User: How does this starting antibody Fv sit on its target, a putative virulence-associated protein from bacteria?

Target: MTTRILDTDTLSEILKGRNAQVVARARDYGAQAGRFTITAVTVLEVVSGWQRVGRAEKVQQFLELLSNFEILPLDTQVSEVAGRIEGDLVRTGQPIGRGDVMIAGIAVFHGFPLVTGNTAHYERVQSLGYPLQLDNWKRV

Starting design: VH: EVQLVQSGAEVKKPGESLKISCKGSGYSFTDYSMHWVRQAPGQRLEWMGSINTSNGKPAYNQKFKDRFVFSLDTSVSTAYLQISSLKAEDTAVYYCARLGPGLRLYWGQGTTVTVSS VL: DIQMTQSPSSVSASVGDRVTITCSASQGISFFINWYQQKPGKAPKLLIYHASKLESGVPSRFSGSGSGTDFTLTISSLQPEDFATYYCQYSLRIPGTFGGGTKLEIK

Expert: All structures and binding outcomes here are computed rather than measured. Numbering is sequential along each chain. HC and LC mark the binder's heavy and light chains, and unmarked residues are the target's.

In CDR-H1, HC Asp31 forms a salt bridge with Arg4 but lies near the like-charged Asp135. CDR-H2 hydrogen-bonds to Gln133 and Leu134, while CDR-H3 rests against Phe112 and Pro131. The light chain covers Val81, Phe109 and Tyr130, with LC Ser30 hydrogen-bonding to Glu80 and LC Arg93 pairing with Asp88. Each trial builds on, and is compared with, the best design so far: the incumbent.

User: Does HC p.Pro101Asp impair binding to the target?

Expert: Yes, predicted binding is impaired. The proline lies against Phe112, and losing that nonpolar contact may matter in this design, but the variant cannot be placed reliably, so the cause is uncertain. The starting design remains the incumbent.

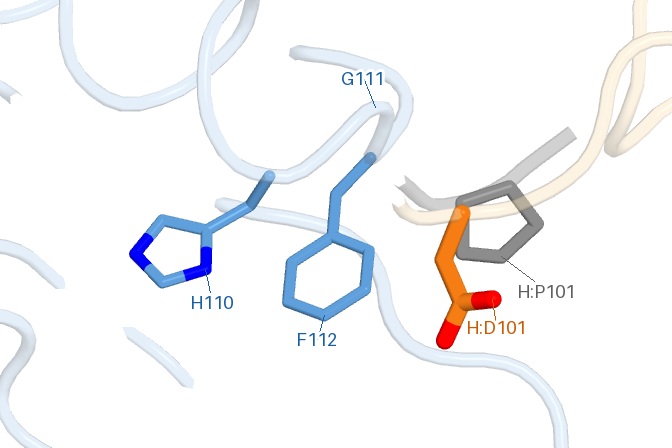
HC p.Pro101Asp beside His110, Gly111 and Phe112, with the old side chain gray, the new one orange and target residues blue. Only one of the repeated predictions is pictured each time, with dashes for its possible hydrogen bonds; some don't hold up in repeat predictions, and the text doesn't count them.

User: After HC p.Asp31Ile + HC p.Leu103Pro, does the binder attach better?

Expert: Yes, it is predicted to attach far better, and both replacements enter the incumbent. HC Ile31 keeps the contact with Pro113 and rests against Asp135, giving up Thr2, the Arg4 salt bridge and a backbone hydrogen bond to Gln133. HC Pro103 only grazes Val108, Phe109 and Pro131, whereas leucine packs against Pro131.

Elsewhere, HC Tyr32 trades Thr2 for Gln133, LC Phe32 gains Arg84, and HC Ser28 and HC Thr30 lose their hydrogen bonds. Relief of repulsion from Asp135 and a stiffer CDR-H3 are both plausible, but neither replacement can be credited alone.

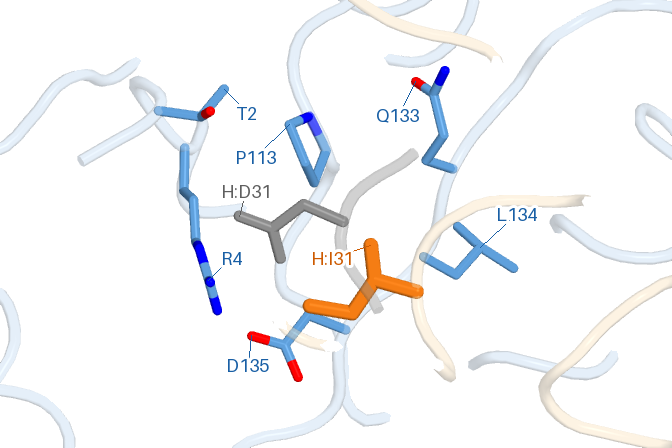
HC p.Asp31Ile with Thr2, Arg4, Pro113, Gln133 and Asp135.

User: Which direction does affinity move with LC p.Leu92Phe?

Expert: Downward, in the prediction, so leucine stays. Phenylalanine keeps the contact with Tyr130 and adds Arg84, while LC Ile94 gains Pro131. Added contacts do not explain a decline; perhaps the rigid ring fits less comfortably.

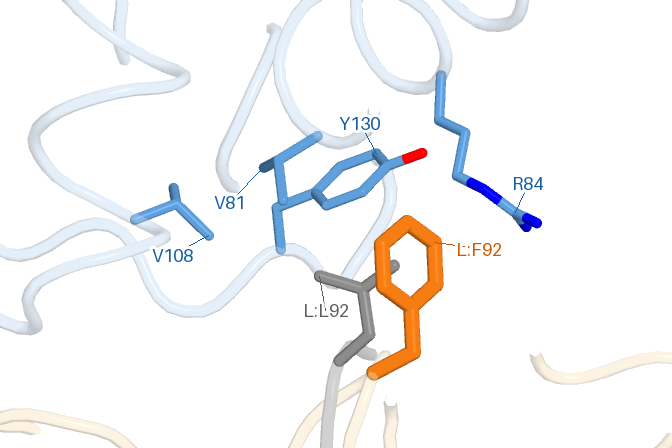
LC p.Leu92Phe with Val81, Arg84, Val108 and Tyr130.

User: Does LC p.His50Asn impair binding?

Expert: Yes, modelled binding is severely impaired, and the incumbent stands. Histidine lies against Phe109 and hydrogen-bonds to its backbone, whereas asparagine hardly reaches it. HC Pro101 also loses Phe112. The ring probably supplies reach and packing surface that the smaller amide lacks.

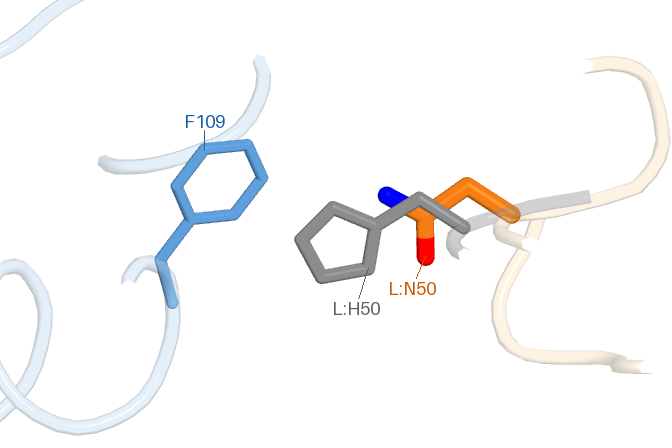
LC p.His50Asn beside Phe109.

User: Does the binder attach better after HC p.Ser28Thr + LC p.Phe31Leu?

Expert: No, it is expected to attach about as before, so neither is kept. Either residue at HC position 28 merely brushes Arg4. LC Leu31 retains Gln77 but loses Phe109, while LC Phe32 switches from Arg84 to Phe109 and HC Leu99 gains Gln133. The neighbouring ring may compensate for the one removed.

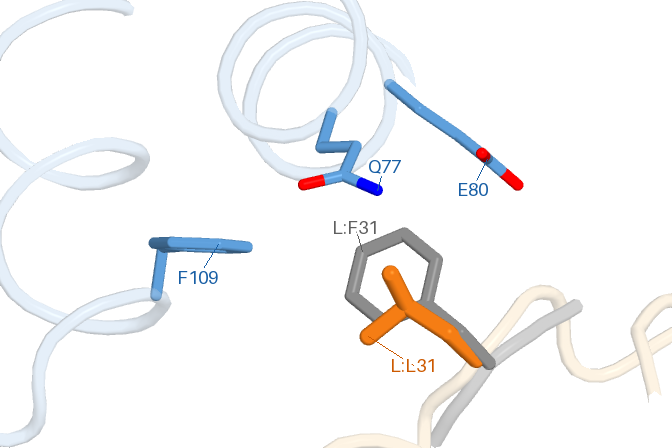
LC p.Phe31Leu with Gln77, Glu80 and Phe109.

User: Which way does affinity move with LC p.Ile94Leu?

Expert: Upward, as computed, and the replacement joins the incumbent. Both residues rest against Gly129 and form a backbone-to-backbone hydrogen bond with it, so the contacts do not explain the gain. Moving the side-chain branch away from the backbone might ease the fit.

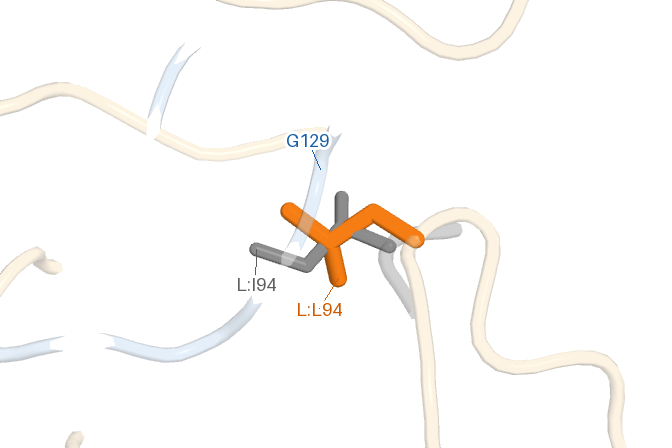
LC p.Ile94Leu beside Gly129.

User: Does HC p.Ser28Thr alone impair binding?

Expert: No, predicted binding is left intact, at about the same level. Serine has no steady target contact here, and threonine only skims Arg4, so the extra methyl group seems to have little to do. The incumbent keeps serine.

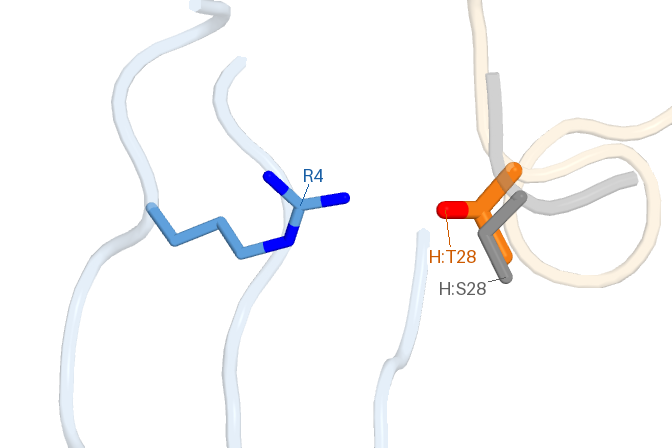
HC p.Ser28Thr beside Arg4.

User: With HC p.Pro101Asp on the present incumbent, does the binder attach better?

Expert: Yes, it is now predicted to attach better, and the replacement is carried forward. Aspartate lies against Thr2, whereas proline meets Phe112. HC Ser33 gains a backbone hydrogen bond to Gln133, and HC Gly102 loses its backbone bond to His110.

The same replacement sets the starting design back, so its effect depends on the intervening changes. Nearby HC Pro103 might support the loop once HC Pro101 is gone, though no trial isolates that.

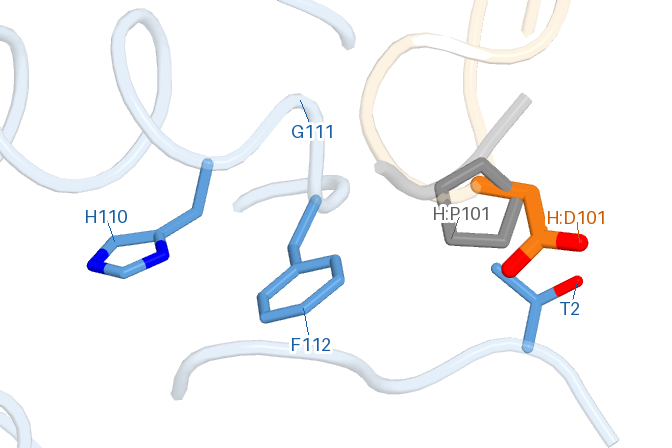
HC p.Pro101Asp with Thr2, His110, Gly111 and Phe112.

User: Which direction does affinity take with LC p.Leu92Phe in this background?

Expert: Predicted affinity moves downward again, and leucine is retained. The ring keeps leucine's contacts with Val81 and Tyr130 and adds Arg84. HC Leu99 gains Gln133, and HC Gly102 regains its backbone bond to His110. The contacts again offer no explanation, but a decline in both backgrounds suggests that leucine's shape suits this spot better.

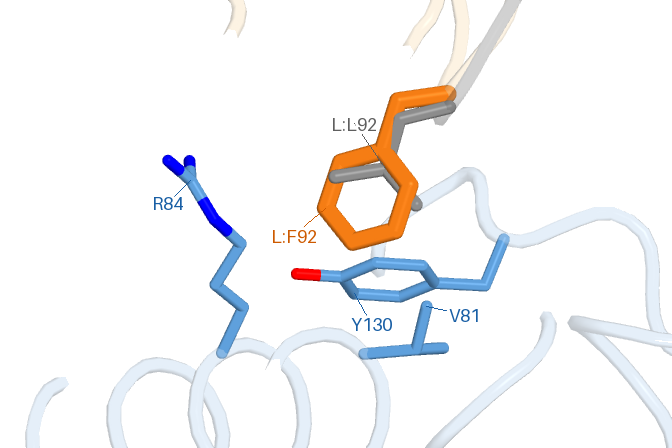
LC p.Leu92Phe with Val81, Arg84 and Tyr130.

User: Does HC p.Gly102Arg + LC p.Leu92Phe impair binding?

Expert: Yes, computed binding is greatly impaired, and neither is adopted. HC Gly102 bonds backbone to backbone with Gly111, whereas arginine bonds with His110. LC Phe92 once more adds Arg84. Since phenylalanine alone costs less on this incumbent, arginine probably adds to the damage, perhaps because the loop needs glycine's backbone freedom.

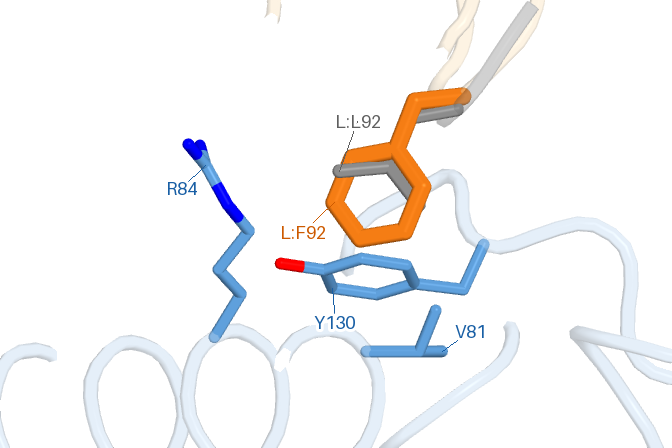
LC p.Leu92Phe beside Val81, Arg84 and Tyr130.

User: After HC p.Asn55Leu + LC p.Arg93Trp, does the binder attach better than before?

Expert: No, it is predicted to attach far less well, so the incumbent holds. HC Asn55 only brushes Glu123. LC Arg93, although near the like-charged Arg91, forms the Asp88 salt bridge, hydrogen-bonds to the Leu128 backbone and lies against Tyr130. The variant has no dependable modelled position, so its contacts are unknown. Neutral tryptophan cannot form that salt bridge, a plausible cause, but either replacement could contribute.

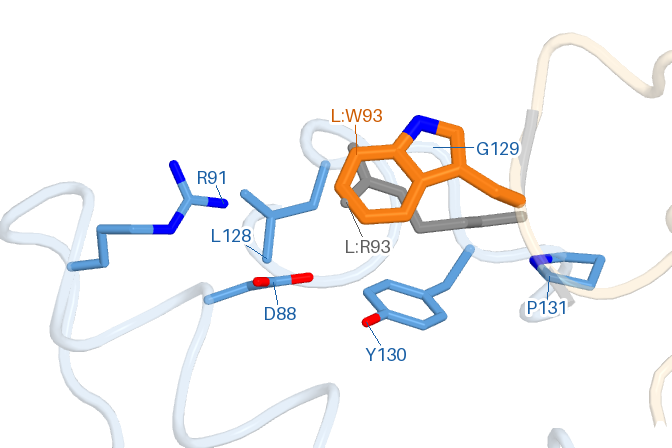
LC p.Arg93Trp with Asp88, Arg91, Leu128 and Tyr130.

User: Where does affinity move with HC p.Asn55Thr?

Expert: Nowhere much; predicted affinity stays put, and so does the incumbent. Threonine, like asparagine, scarcely meets Glu123, suggesting a peripheral position that accepts either small polar side chain.

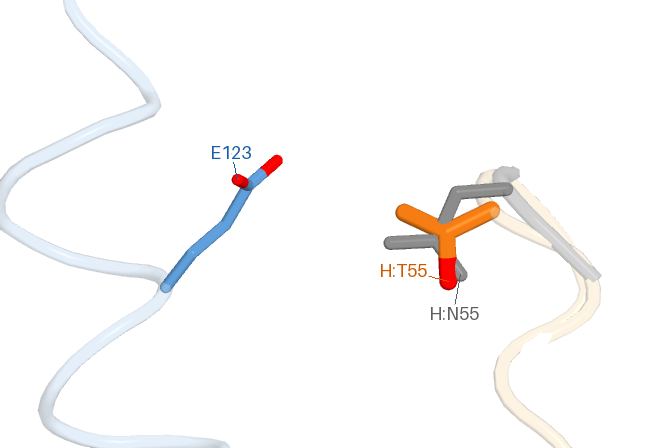
HC p.Asn55Thr beside Glu123.

User: Does HC p.Leu99Lys + LC p.Arg93Tyr impair binding?

Expert: Yes, modelled binding is sharply impaired, and both are set aside. HC Lys99 meets Gln133 in place of leucine's Pro131. LC Tyr93 still rests against Tyr130 and hydrogen-bonds to it and to Asp88, but the salt bridge and the Leu128 bond disappear. HC Ser33 also loses its bond to Gln133, LC Leu92 its contact with Val81, and LC Leu94 its packing against Gly129. A neutral hydrogen bond may be a poor substitute for a charge pair, and lysine may suit nonpolar Pro131 badly; this trial cannot separate the two.

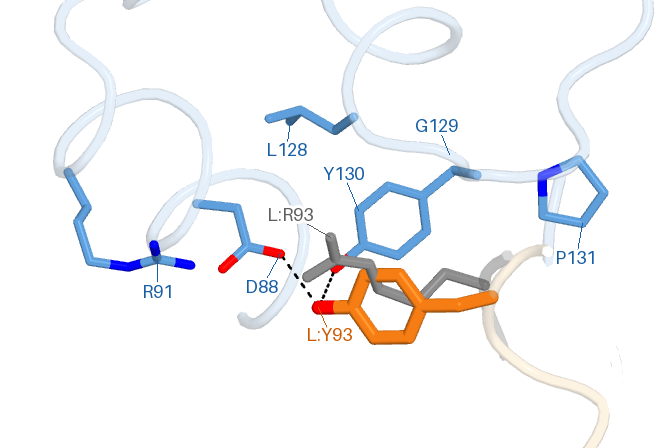
LC p.Arg93Tyr with Asp88, Arg91, Leu128 and Tyr130.

User: Does the binder attach better after LC p.Ser30Gly?

Expert: No, it is expected to attach less well, so serine remains. Serine hydrogen-bonds to Glu80, while glycine only grazes Glu80 and Arg84. LC Phe31 gains contact with Glu80, but LC Leu92 loses Val81. The missing hydroxyl probably matters, and glycine may also loosen the loop.

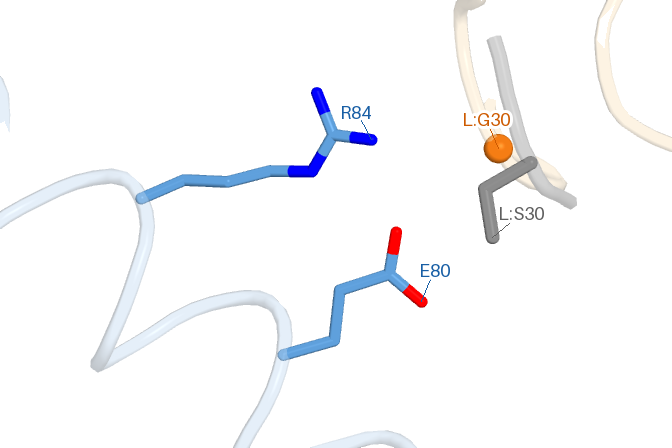
LC p.Ser30Gly with Glu80 and Arg84.

User: Which design is best overall?

Expert: The incumbent carrying HC p.Asp31Ile + HC p.Pro101Asp + HC p.Leu103Pro + LC p.Ile94Leu. It is predicted to bind far better than the start, with a confidently modelled interface.

Final design: VH: EVQLVQSGAEVKKPGESLKISCKGSGYSFTIYSMHWVRQAPGQRLEWMGSINTSNGKPAYNQKFKDRFVFSLDTSVSTAYLQISSLKAEDTAVYYCARLGDGPRLYWGQGTTVTVSS VL: DIQMTQSPSSVSASVGDRVTITCSASQGISFFINWYQQKPGKAPKLLIYHASKLESGVPSRFSGSGSGTDFTLTISSLQPEDFATYYCQYSLRLPGTFGGGTKLEIK

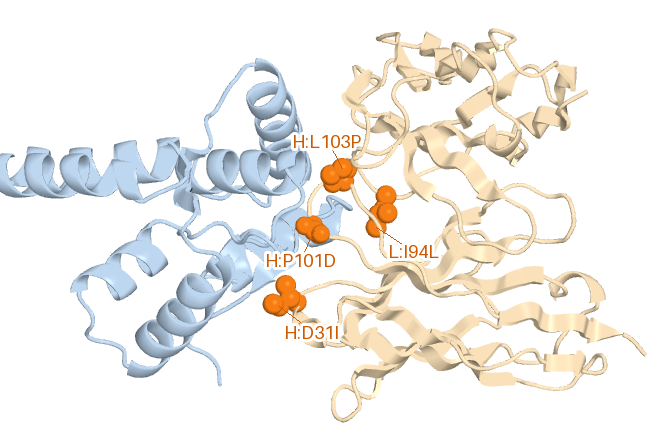
The whole final complex, with the target pale blue, the binder pale orange and side chains that differ from the start as orange spheres.

User: What does this target want from a binder?

Expert: On the light chain, the predictions favor a hydroxyl at LC Ser30 for Glu80, the ring of LC His50 against Phe109, and leucines at LC positions 92 and 94, the first against Val81 and Tyr130, the second against Gly129. Positively charged LC Arg93 opposite Asp88 appears important, though it is only replaced in pairs.

On the heavy chain, they favor nonpolar HC Ile31 by Pro113 and Asp135 together with HC Pro103, and HC Asp101 only in the later background. Paired trials also suggest keeping nonpolar HC Leu99 against Pro131 and glycine at HC position 102. HC positions 28 and 55 accept threonine without benefit.

The predictions argue against phenylalanine at LC position 92 despite its added contacts, against shrinking LC Ser30 or LC His50, and, less certainly, against aromatics at LC position 93 or long, positively charged side chains at HC positions 99 and 102.